The target is an Hpt domain-containing protein from Tranquillimonas rosea.

Target sequence: MNRASSQAQFDGQVSAIRDQFLAGLPDRILEMEALCVALRRAPDRGRIDQLGMHLHKIAGIAGSLGYARLGETARRADATVSQAPAEASAAALWHEIEAQVEQCLDDMEDALDALDRSA

Starting antibody Fv, numbered sequentially along each chain: VH: QVQLQQWGAGLLKPSETLSLTCGVYGEFFRAPLDSWVRQPPGKRLEWIGEIFPTRISYYHPSLKSRVTISLDMSKNQFSLNLTSVTAADTAVYFCARIDVRRMNAFSPWGQGTLVTVSS VL: DIQMTQSPSFVSASVGDRVTITCRASQGDHDKLAWYQQKPGKAPKLVIYADNNLPSGVPSRFSGSGSGTEFTLTISSLQPEDFATYYCQHSYFTPSFGQGTKLEIK

The two are predicted to dock like this:
């Protein structure tokens, strides 16, 4: 196997992973927005932990796909949620991460908008 | 651009059920949170409740026992049922979209339906 | 529940004037306010969200400011189409609206 053939296979694998990530963004945005609505009505640690699961998944892959700000913002918010003690105030924790969650939502929307323009 | 258009009966007797429908038109790439808001003549706006396609629903505490908001995904429509109406329920009723990305601001709005509860 | 109180209840002003409308929340807890314009017989229209953000398509003469329990909407140079009733709204917990400020032509 030559270097050009190995590089083409690697590039194809990254492109396929990016396509799958982008295809999942509409549902992820919907689920995260539903959690934001609920948290604005009544802060709740269980729903914050559910947001944390989304943030963790984004943080694990977004940077390697070229979405650096999304990945870094998600990583910071994920760390805040995962490192919070069990007895932490849900209201305080939500207020701490809300802007970061909004930035992630904006960045995911921008990624979808860029896809629509290229189509 | 999303647009909302609403319809339903505007004249009711006490104890009847108010029933209004709102159609969602235009871009619906995401199924954002939709709501009902009412305005009694000469008074302030009052949020009634909201529904999200994930089946999360929230209602104003003072109306919760009488209100149901329903979603028909196949028609991109949502509805308001308010049971056991009285003269106090006389108002212009609006459907409105909750823009989660704008901190739950309401935009856009339906055209409004005057509902009068007669004696 | 958070009550919103607007002042003044009425403003009489001329085209070109600068107008400021105030909204006070009964409790301060990181509220994010929206402002709406409503003309007679029409639905409200969003003019400011999250205290100080201007939606696309809203003229730049509209601006918002404030924090804690006191918030303002400013129209820097009043135009004929700006005569309407304005409502503030907070979005945390049960959403609630102010009682309105009617802006009339002098």
């Amino acid at each position: 196997m030559n270097r050009a053939s190995s590089q083409a296979q690697f590039d194809g694998q990254v492109s396929a992973i990016r396509d799958q990530f982008l295809a999942g963004l509409p549902d992820r945005i919907l689920e995260m927005e539903a959690l934001c609505v609920a948290l604005r009505r009544a802060p709740d640690r269980g729903r914050i932990d559910q947001l944390g699961m989304h943030l963790h998944k984004i943080a694990g892959i977004a940077g390697s796909l070229g979405y650096a700000r999304l990945g870094e913002t998600a990583r910071r918010a994920d760390a805040t949620v995962s490192q919070a003690p069990a007895e932490a105030s849900a209201a305080a924790l939500w207020h701490e991460i809300e802007a970061q969650v909004e930035q992630c939502l904006d960045d995911m929307e921008d990624a979808l908008d860029a896809l629509d323009r290229s189509a | 651009q999303v647009q909302l258009q609403q319809w339903g009966a505007g004249l009711l007797k006490p104890s009847e059920t108010l029933s209004l429908t709102c159609g969602v038109y235009g871009e619906f790439f995401r199924a954002p949170l939709d709501s009902w808001v009412r305005q009694p003549p000469g008074k302030r706006l009052e949020w009634i409740g909201e529904i999200f396609p994930t089946r999360i629903s929230y209602y104003h505490p003072s109306l919760k026992s009488r209100v149901t908001i329903s979603l028909d995904m196949s028609k991109n429509q949502f509805s308001l049922n308010l049971t056991s109406v009285t003269a106090a329920d006389t108002a212009v009723y609006f459907c409105a979209r909750i823009d989660v990305r704008r901190m739950n601001a309401f935009s856009p709005w339906g055209q409004g339906t005057l509902v009068t509860v007669s004696s | 529940d958070i009550q919103m109180t607007q002042s003044p209840s009425f403003v009489s002003a001329s085209v070109g004037d600068r107008v400021t409308i105030t909204c006070r929340a009964s409790q301060g807890d990181h509220d994010k306010l929206a402002w709406y314009q409503q003309k007679p017989g029409k639905a409200p229209k969003l003019v400011i969200y999250a205290d100080n953000n201007l939606p696309s398509g809203v003229p730049s003469r509209f601006s918002g400011s404030g924090s804690g329990t006191e918030f303002t909407l400013t129209i820097s140079s009043l135009q004929p189409e700006d005569f309407a009733t304005y409502y503030c709204q907070h979005s945390y917990f049960t959403p609630s609206f102010g009682q309105g400020t009617k802006l009339e032509i002098k």

All structures and binding effects described here are model predictions, and none is an experimental finding.

Round 1 makes the replacement VH Pro53Leu, which is predicted to outperform the starting design. Proline at this CDR-H2 position has no steady contact with the target, whereas leucine reaches target Leu30. VH Phe52 also gains contact with target Glu33, and VL Phe93 with target Pro43. The new hydrophobic pairing is a likely source of the gain, and this design becomes the reference.

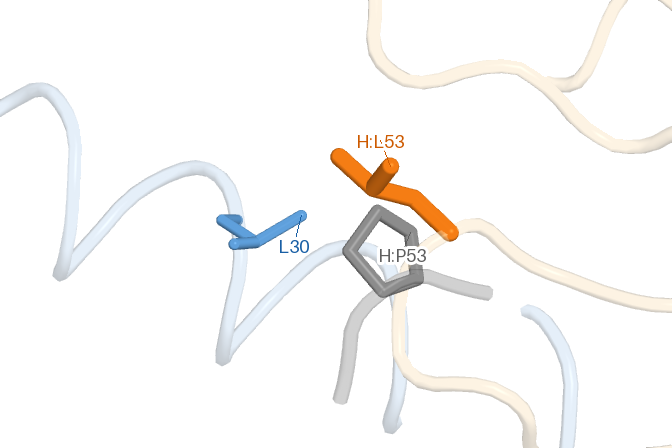
VH Pro53Leu beside target Leu30, with the old side chain in gray, the new one in orange and the target in blue. In every panel, a dashed line is a polar contact in that particular model; the description keeps to bonds found in a majority of the models.

Round 2 tests VH Phe52Ser, and predicted binding worsens sharply. The CDR-H2 phenylalanine lies across target Leu30, Glu33, Ala34 and Val37, a largely nonpolar helical surface. With serine, the model cannot place the antibody reliably. A small polar side chain presumably leaves too much of that surface uncovered.

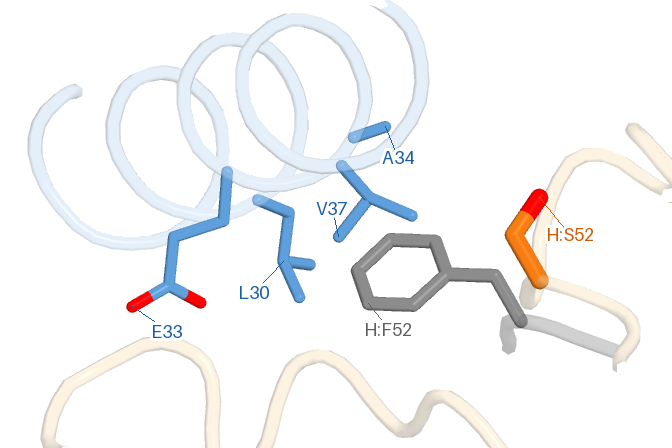
VH Phe52Ser with target Leu30, Glu33, Ala34 and Val37.

In round 3, the model suggests that VH Tyr58Phe boosts affinity. Both rings rest against target Ala38 and Arg41 from CDR-H2, so the contacts do not explain the difference. The tyrosine hydroxyl has no hydrogen bond to the target, and removing it may spare the cost of burying a polar group. Phe58 joins Leu53 in the reference.

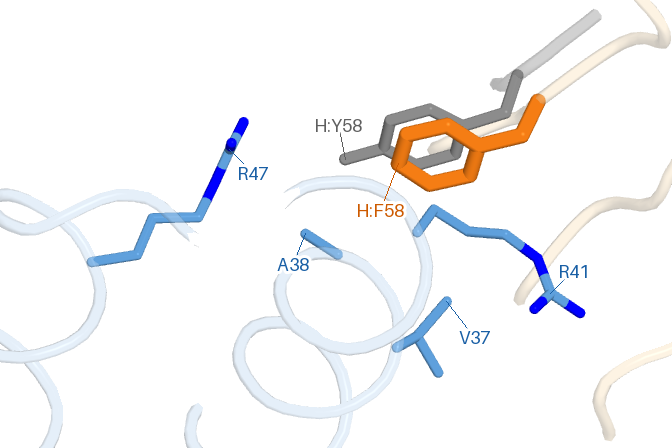
VH Tyr58Phe with target Val37, Ala38, Arg41 and Arg47.

Carrying VH Arg101His in round 4, the modelled complex appears less stable than the reference. From CDR-H3, arginine forms salt bridges with target Glu33, Asp106 and Glu109 and touches Leu105. Histidine keeps these partners, but hydrogen bonds take the place of the salt bridges. Since histidine is mostly neutral, the result suggests that this acidic patch rewards a full positive charge.

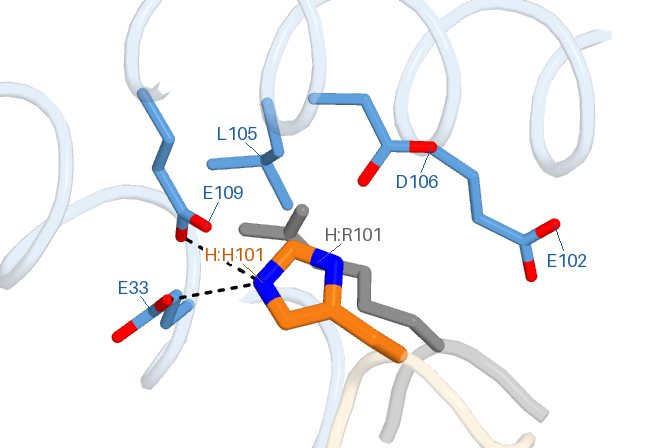
VH Arg101His with target Glu33, Glu102, Leu105, Asp106 and Glu109.

With VH Phe58Trp in round 5, the complex is predicted to form less readily. Tryptophan retains target Ala38 and Arg41 and adds Val37, while VL Asp29 and Tyr92 gain hydrogen bonds to target His95. The added contacts do not account for the decline. Tyrosine and tryptophan are both larger and more polar than phenylalanine, so this site may prefer a compact, plain ring.

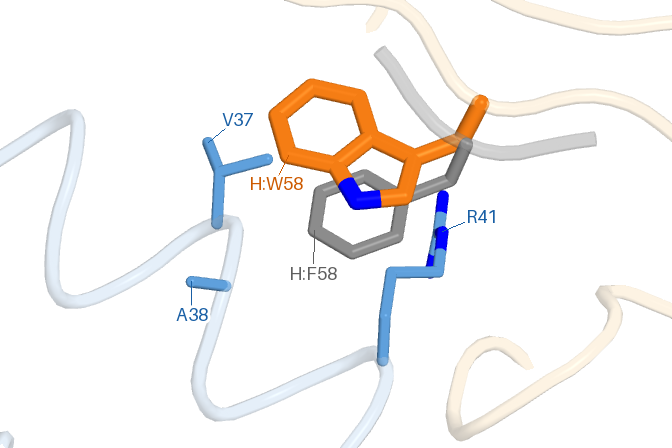
VH Phe58Trp with target Val37, Ala38 and Arg41.

Round 6 looks at VH Phe52Glu, and the predicted call is much reduced binding. Of the surface the ring covered, glutamate only grazes target Ala34, and neighbouring VH Leu53 loses target Leu30. As with serine, the missing hydrophobic bulk is the likely problem, perhaps compounded here by a negative charge near target Glu33.

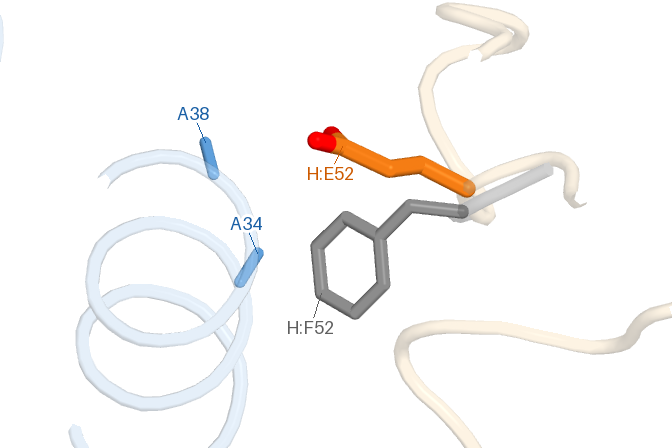
VH Phe52Glu with target Ala34 and Ala38, the old binder laid onto the new pose.

Round 7 introduces VH Leu33Ile, which falls far short of the reference in the prediction. Either residue meets target Val37 from CDR-H1, but with isoleucine the antibody shifts. VH Phe52 loses target Leu30 and Glu33, and VH Val100 gains side-chain contacts but gives up its backbone hydrogen bond to target Arg40. Branching closer to the backbone probably disturbs the fit, even though size and hydrophobicity barely change.

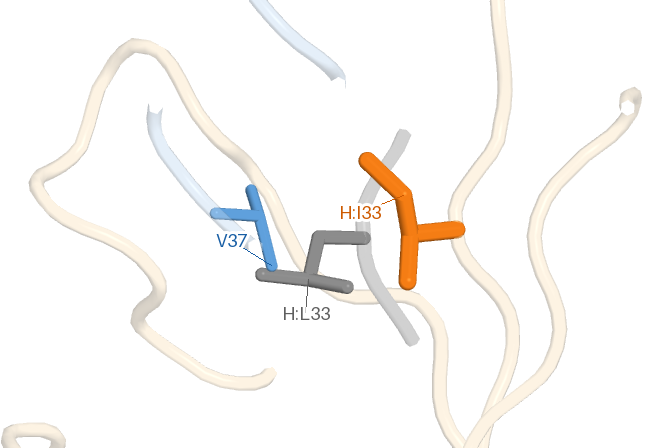
VH Leu33Ile beside target Val37.

For VL Pro95Arg in round 8, the computed verdict is much worse binding. The CDR-L3 proline sits against target Arg41, and the variant yields no dependable pose. Arginine would bring like charges together and remove a ring that may hold the loop in shape; either could be responsible.

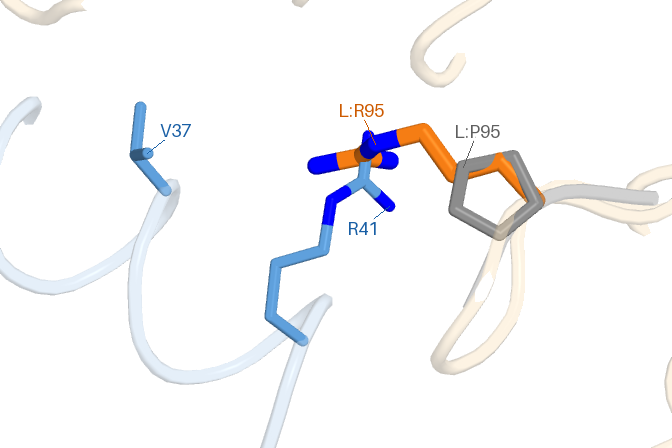
VL Pro95Arg with target Val37 and Arg41, the variant laid onto the earlier design's pose.

In round 9, VH Arg102Lys probably raises affinity, according to the model. Neither side chain at this CDR-H3 position touches the target consistently, and both are positively charged, so the contacts offer no explanation. Lys102 is carried forward in the reference alongside Leu53 and Phe58.

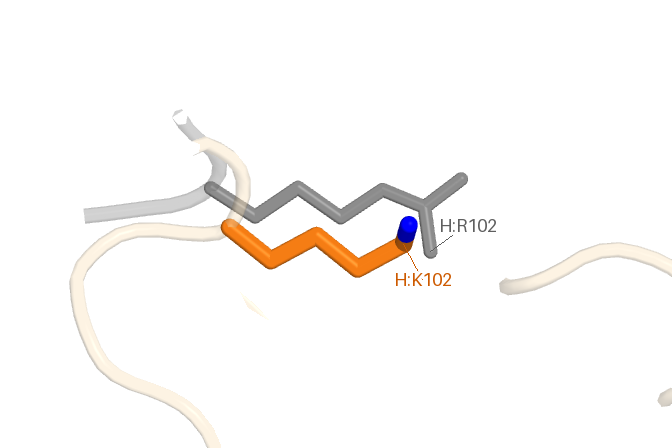
VH Arg102Lys, with no target residue close enough to be drawn.

With VH Arg30Glu in round 10, the predicted complex looks far less stable than the reference. This CDR-H1 arginine lies against target Glu33 and Glu109 and forms salt bridges with both. Glutamate leaves the model without a trustworthy pose, plausibly because attraction to the acidic patch turns into repulsion.

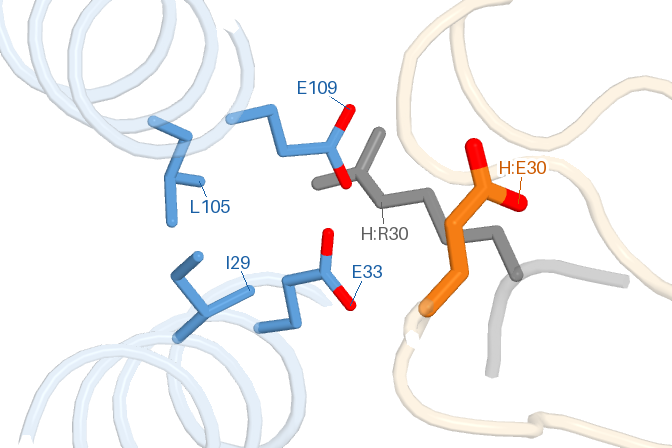
VH Arg30Glu with target Ile29, Glu33, Leu105 and Glu109.

Upon VH Arg30Asn in round 11, the complex is expected to form much less readily. Asparagine only brushes target Glu33 and Glu109, and the salt bridges disappear. VH Arg101 gains contact with target Leu105 and Asp106, evidently without compensating. Avoiding repulsion seems insufficient at this position.

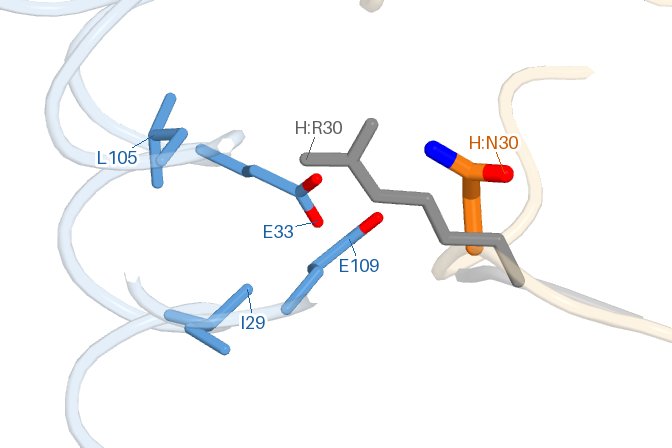
VH Arg30Asn with target Ile29, Glu33, Leu105 and Glu109.

Round 12 examines VH Arg30Ser, which is predicted to reduce binding greatly. Serine has no lasting contact with the target, and VH Arg101 again settles against target Leu105 and Asp106. Together, the replacements at VH position 30 point to a need for positive charge on a long side chain, although they do not separate charge from reach.

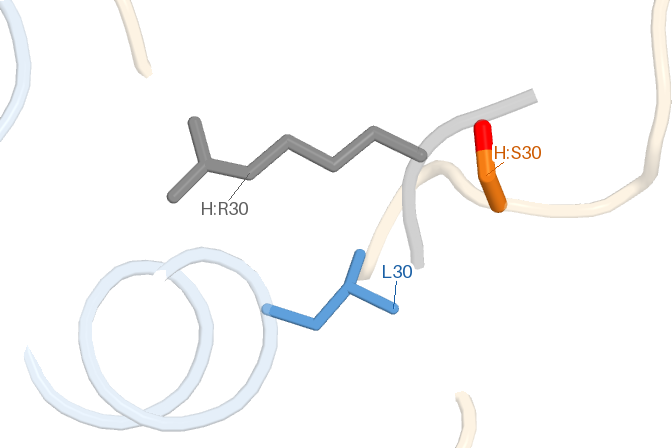
VH Arg30Ser with target Leu30, the old binder laid onto the new pose.

Round 13 makes VL Phe93Pro, predicted to underperform the reference by a wide margin. In CDR-L3, Phe93 uses its backbone to hydrogen-bond with target Arg40 and Arg41, and it also rests on target Pro43. Proline makes only glancing contact with the arginines, and VH Val100 loses its own bond to target Arg40. Proline has no backbone NH and restricts loop geometry, so the damage may come from the backbone as much as from the missing aromatic ring.

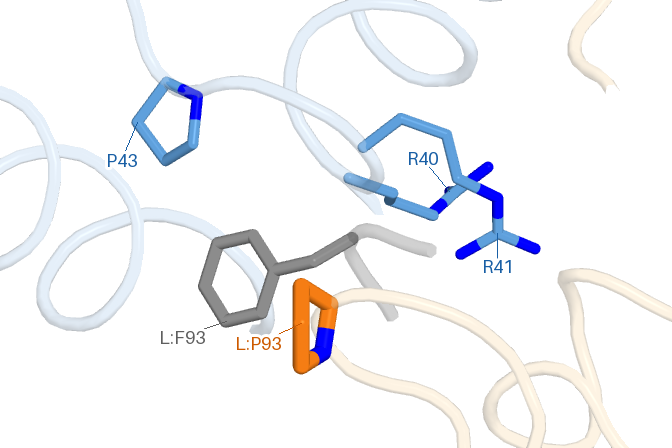
VL Phe93Pro with target Arg40, Arg41 and Pro43.

Round 14 tests VH Thr54Arg, and modelled binding worsens markedly. Threonine in CDR-H2 touches target Leu30, while arginine finds no steady partner. VH Arg30 also loses its packing against target Glu109, although VH Arg101 gains a salt bridge to target Glu102. A long, charged side chain seems poorly suited to this nonpolar spot.

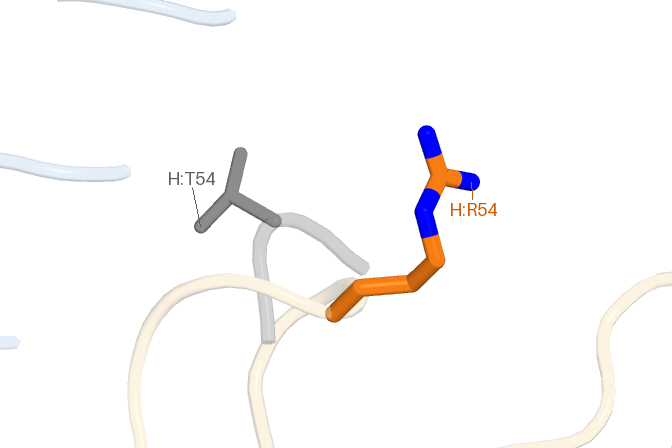
VH Thr54Arg, with the old binder laid onto the new pose and no target residue close enough to be drawn.

In round 15, the model indicates that VL Tyr92Ser lowers affinity substantially. The CDR-L3 tyrosine lies against target Arg40 and Glu98 and hydrogen-bonds to both. Serine merely skims target Arg40, Arg41 and His95, and the VH Val100 backbone bond to target Arg40 is lost as well. Serine keeps a hydroxyl but apparently lacks the reach and surface that the ring provides.

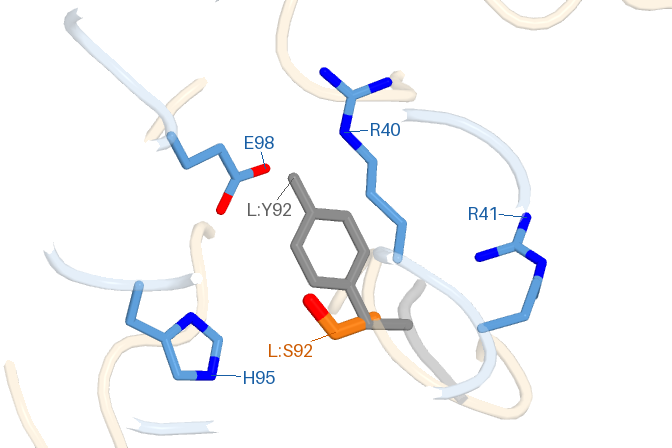
VL Tyr92Ser with target Arg40, Arg41, His95 and Glu98.

The best design overall is the reference from round 9, carrying VH Pro53Leu, Tyr58Phe and Arg102Lys. It is predicted to bind far better than the starting design, with moderate confidence in the modelled interface.

Final design: VH: QVQLQQWGAGLLKPSETLSLTCGVYGEFFRAPLDSWVRQPPGKRLEWIGEIFLTRISFYHPSLKSRVTISLDMSKNQFSLNLTSVTAADTAVYFCARIDVRKMNAFSPWGQGTLVTVSS VL: DIQMTQSPSFVSASVGDRVTITCRASQGDHDKLAWYQQKPGKAPKLVIYADNNLPSGVPSRFSGSGSGTEFTLTISSLQPEDFATYYCQHSYFTPSFGQGTKLEIK

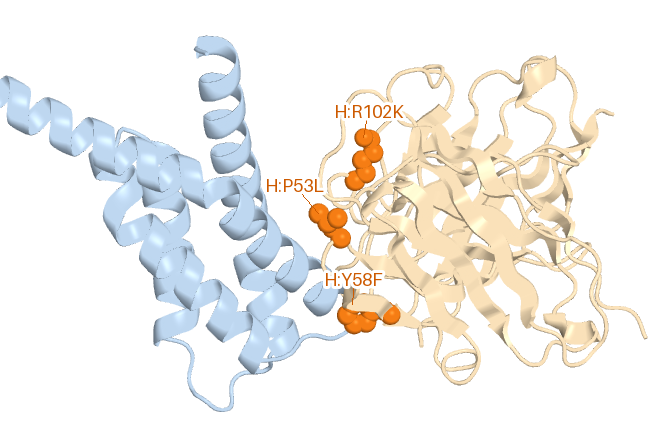
The whole final complex, with the target in pale blue, the binder in pale orange and the side chains that differ from the start as orange spheres.

The predictions favor hydrophobic cover for the helical face formed by target Leu30, Ala34, Val37 and Ala38. That means a large nonpolar side chain such as phenylalanine at VH 52, leucine at VH 53, leucine over isoleucine at VH 33, and phenylalanine over tyrosine or tryptophan at VH 58. Against the acidic patch of target Glu33, Asp106 and Glu109, they favor arginine at both VH 30 and VH 101. Lysine is preferred to arginine at VH 102, for no evident reason.

Around target Arg40 and Arg41, the favored design keeps VL Tyr92, Phe93 and Pro95 and the backbone hydrogen bonds of CDR-L3. It also retains the salt bridge from VH Glu50 and the hydrogen bonds from VH Val100 and Asn104, though those positions are untested. The changes the predictions argue against are small polar or acidic residues at VH 52, loss of positive charge at VH 30 or 101, arginine at VH 54 or VL 95, serine at VL 92 and proline at VL 93.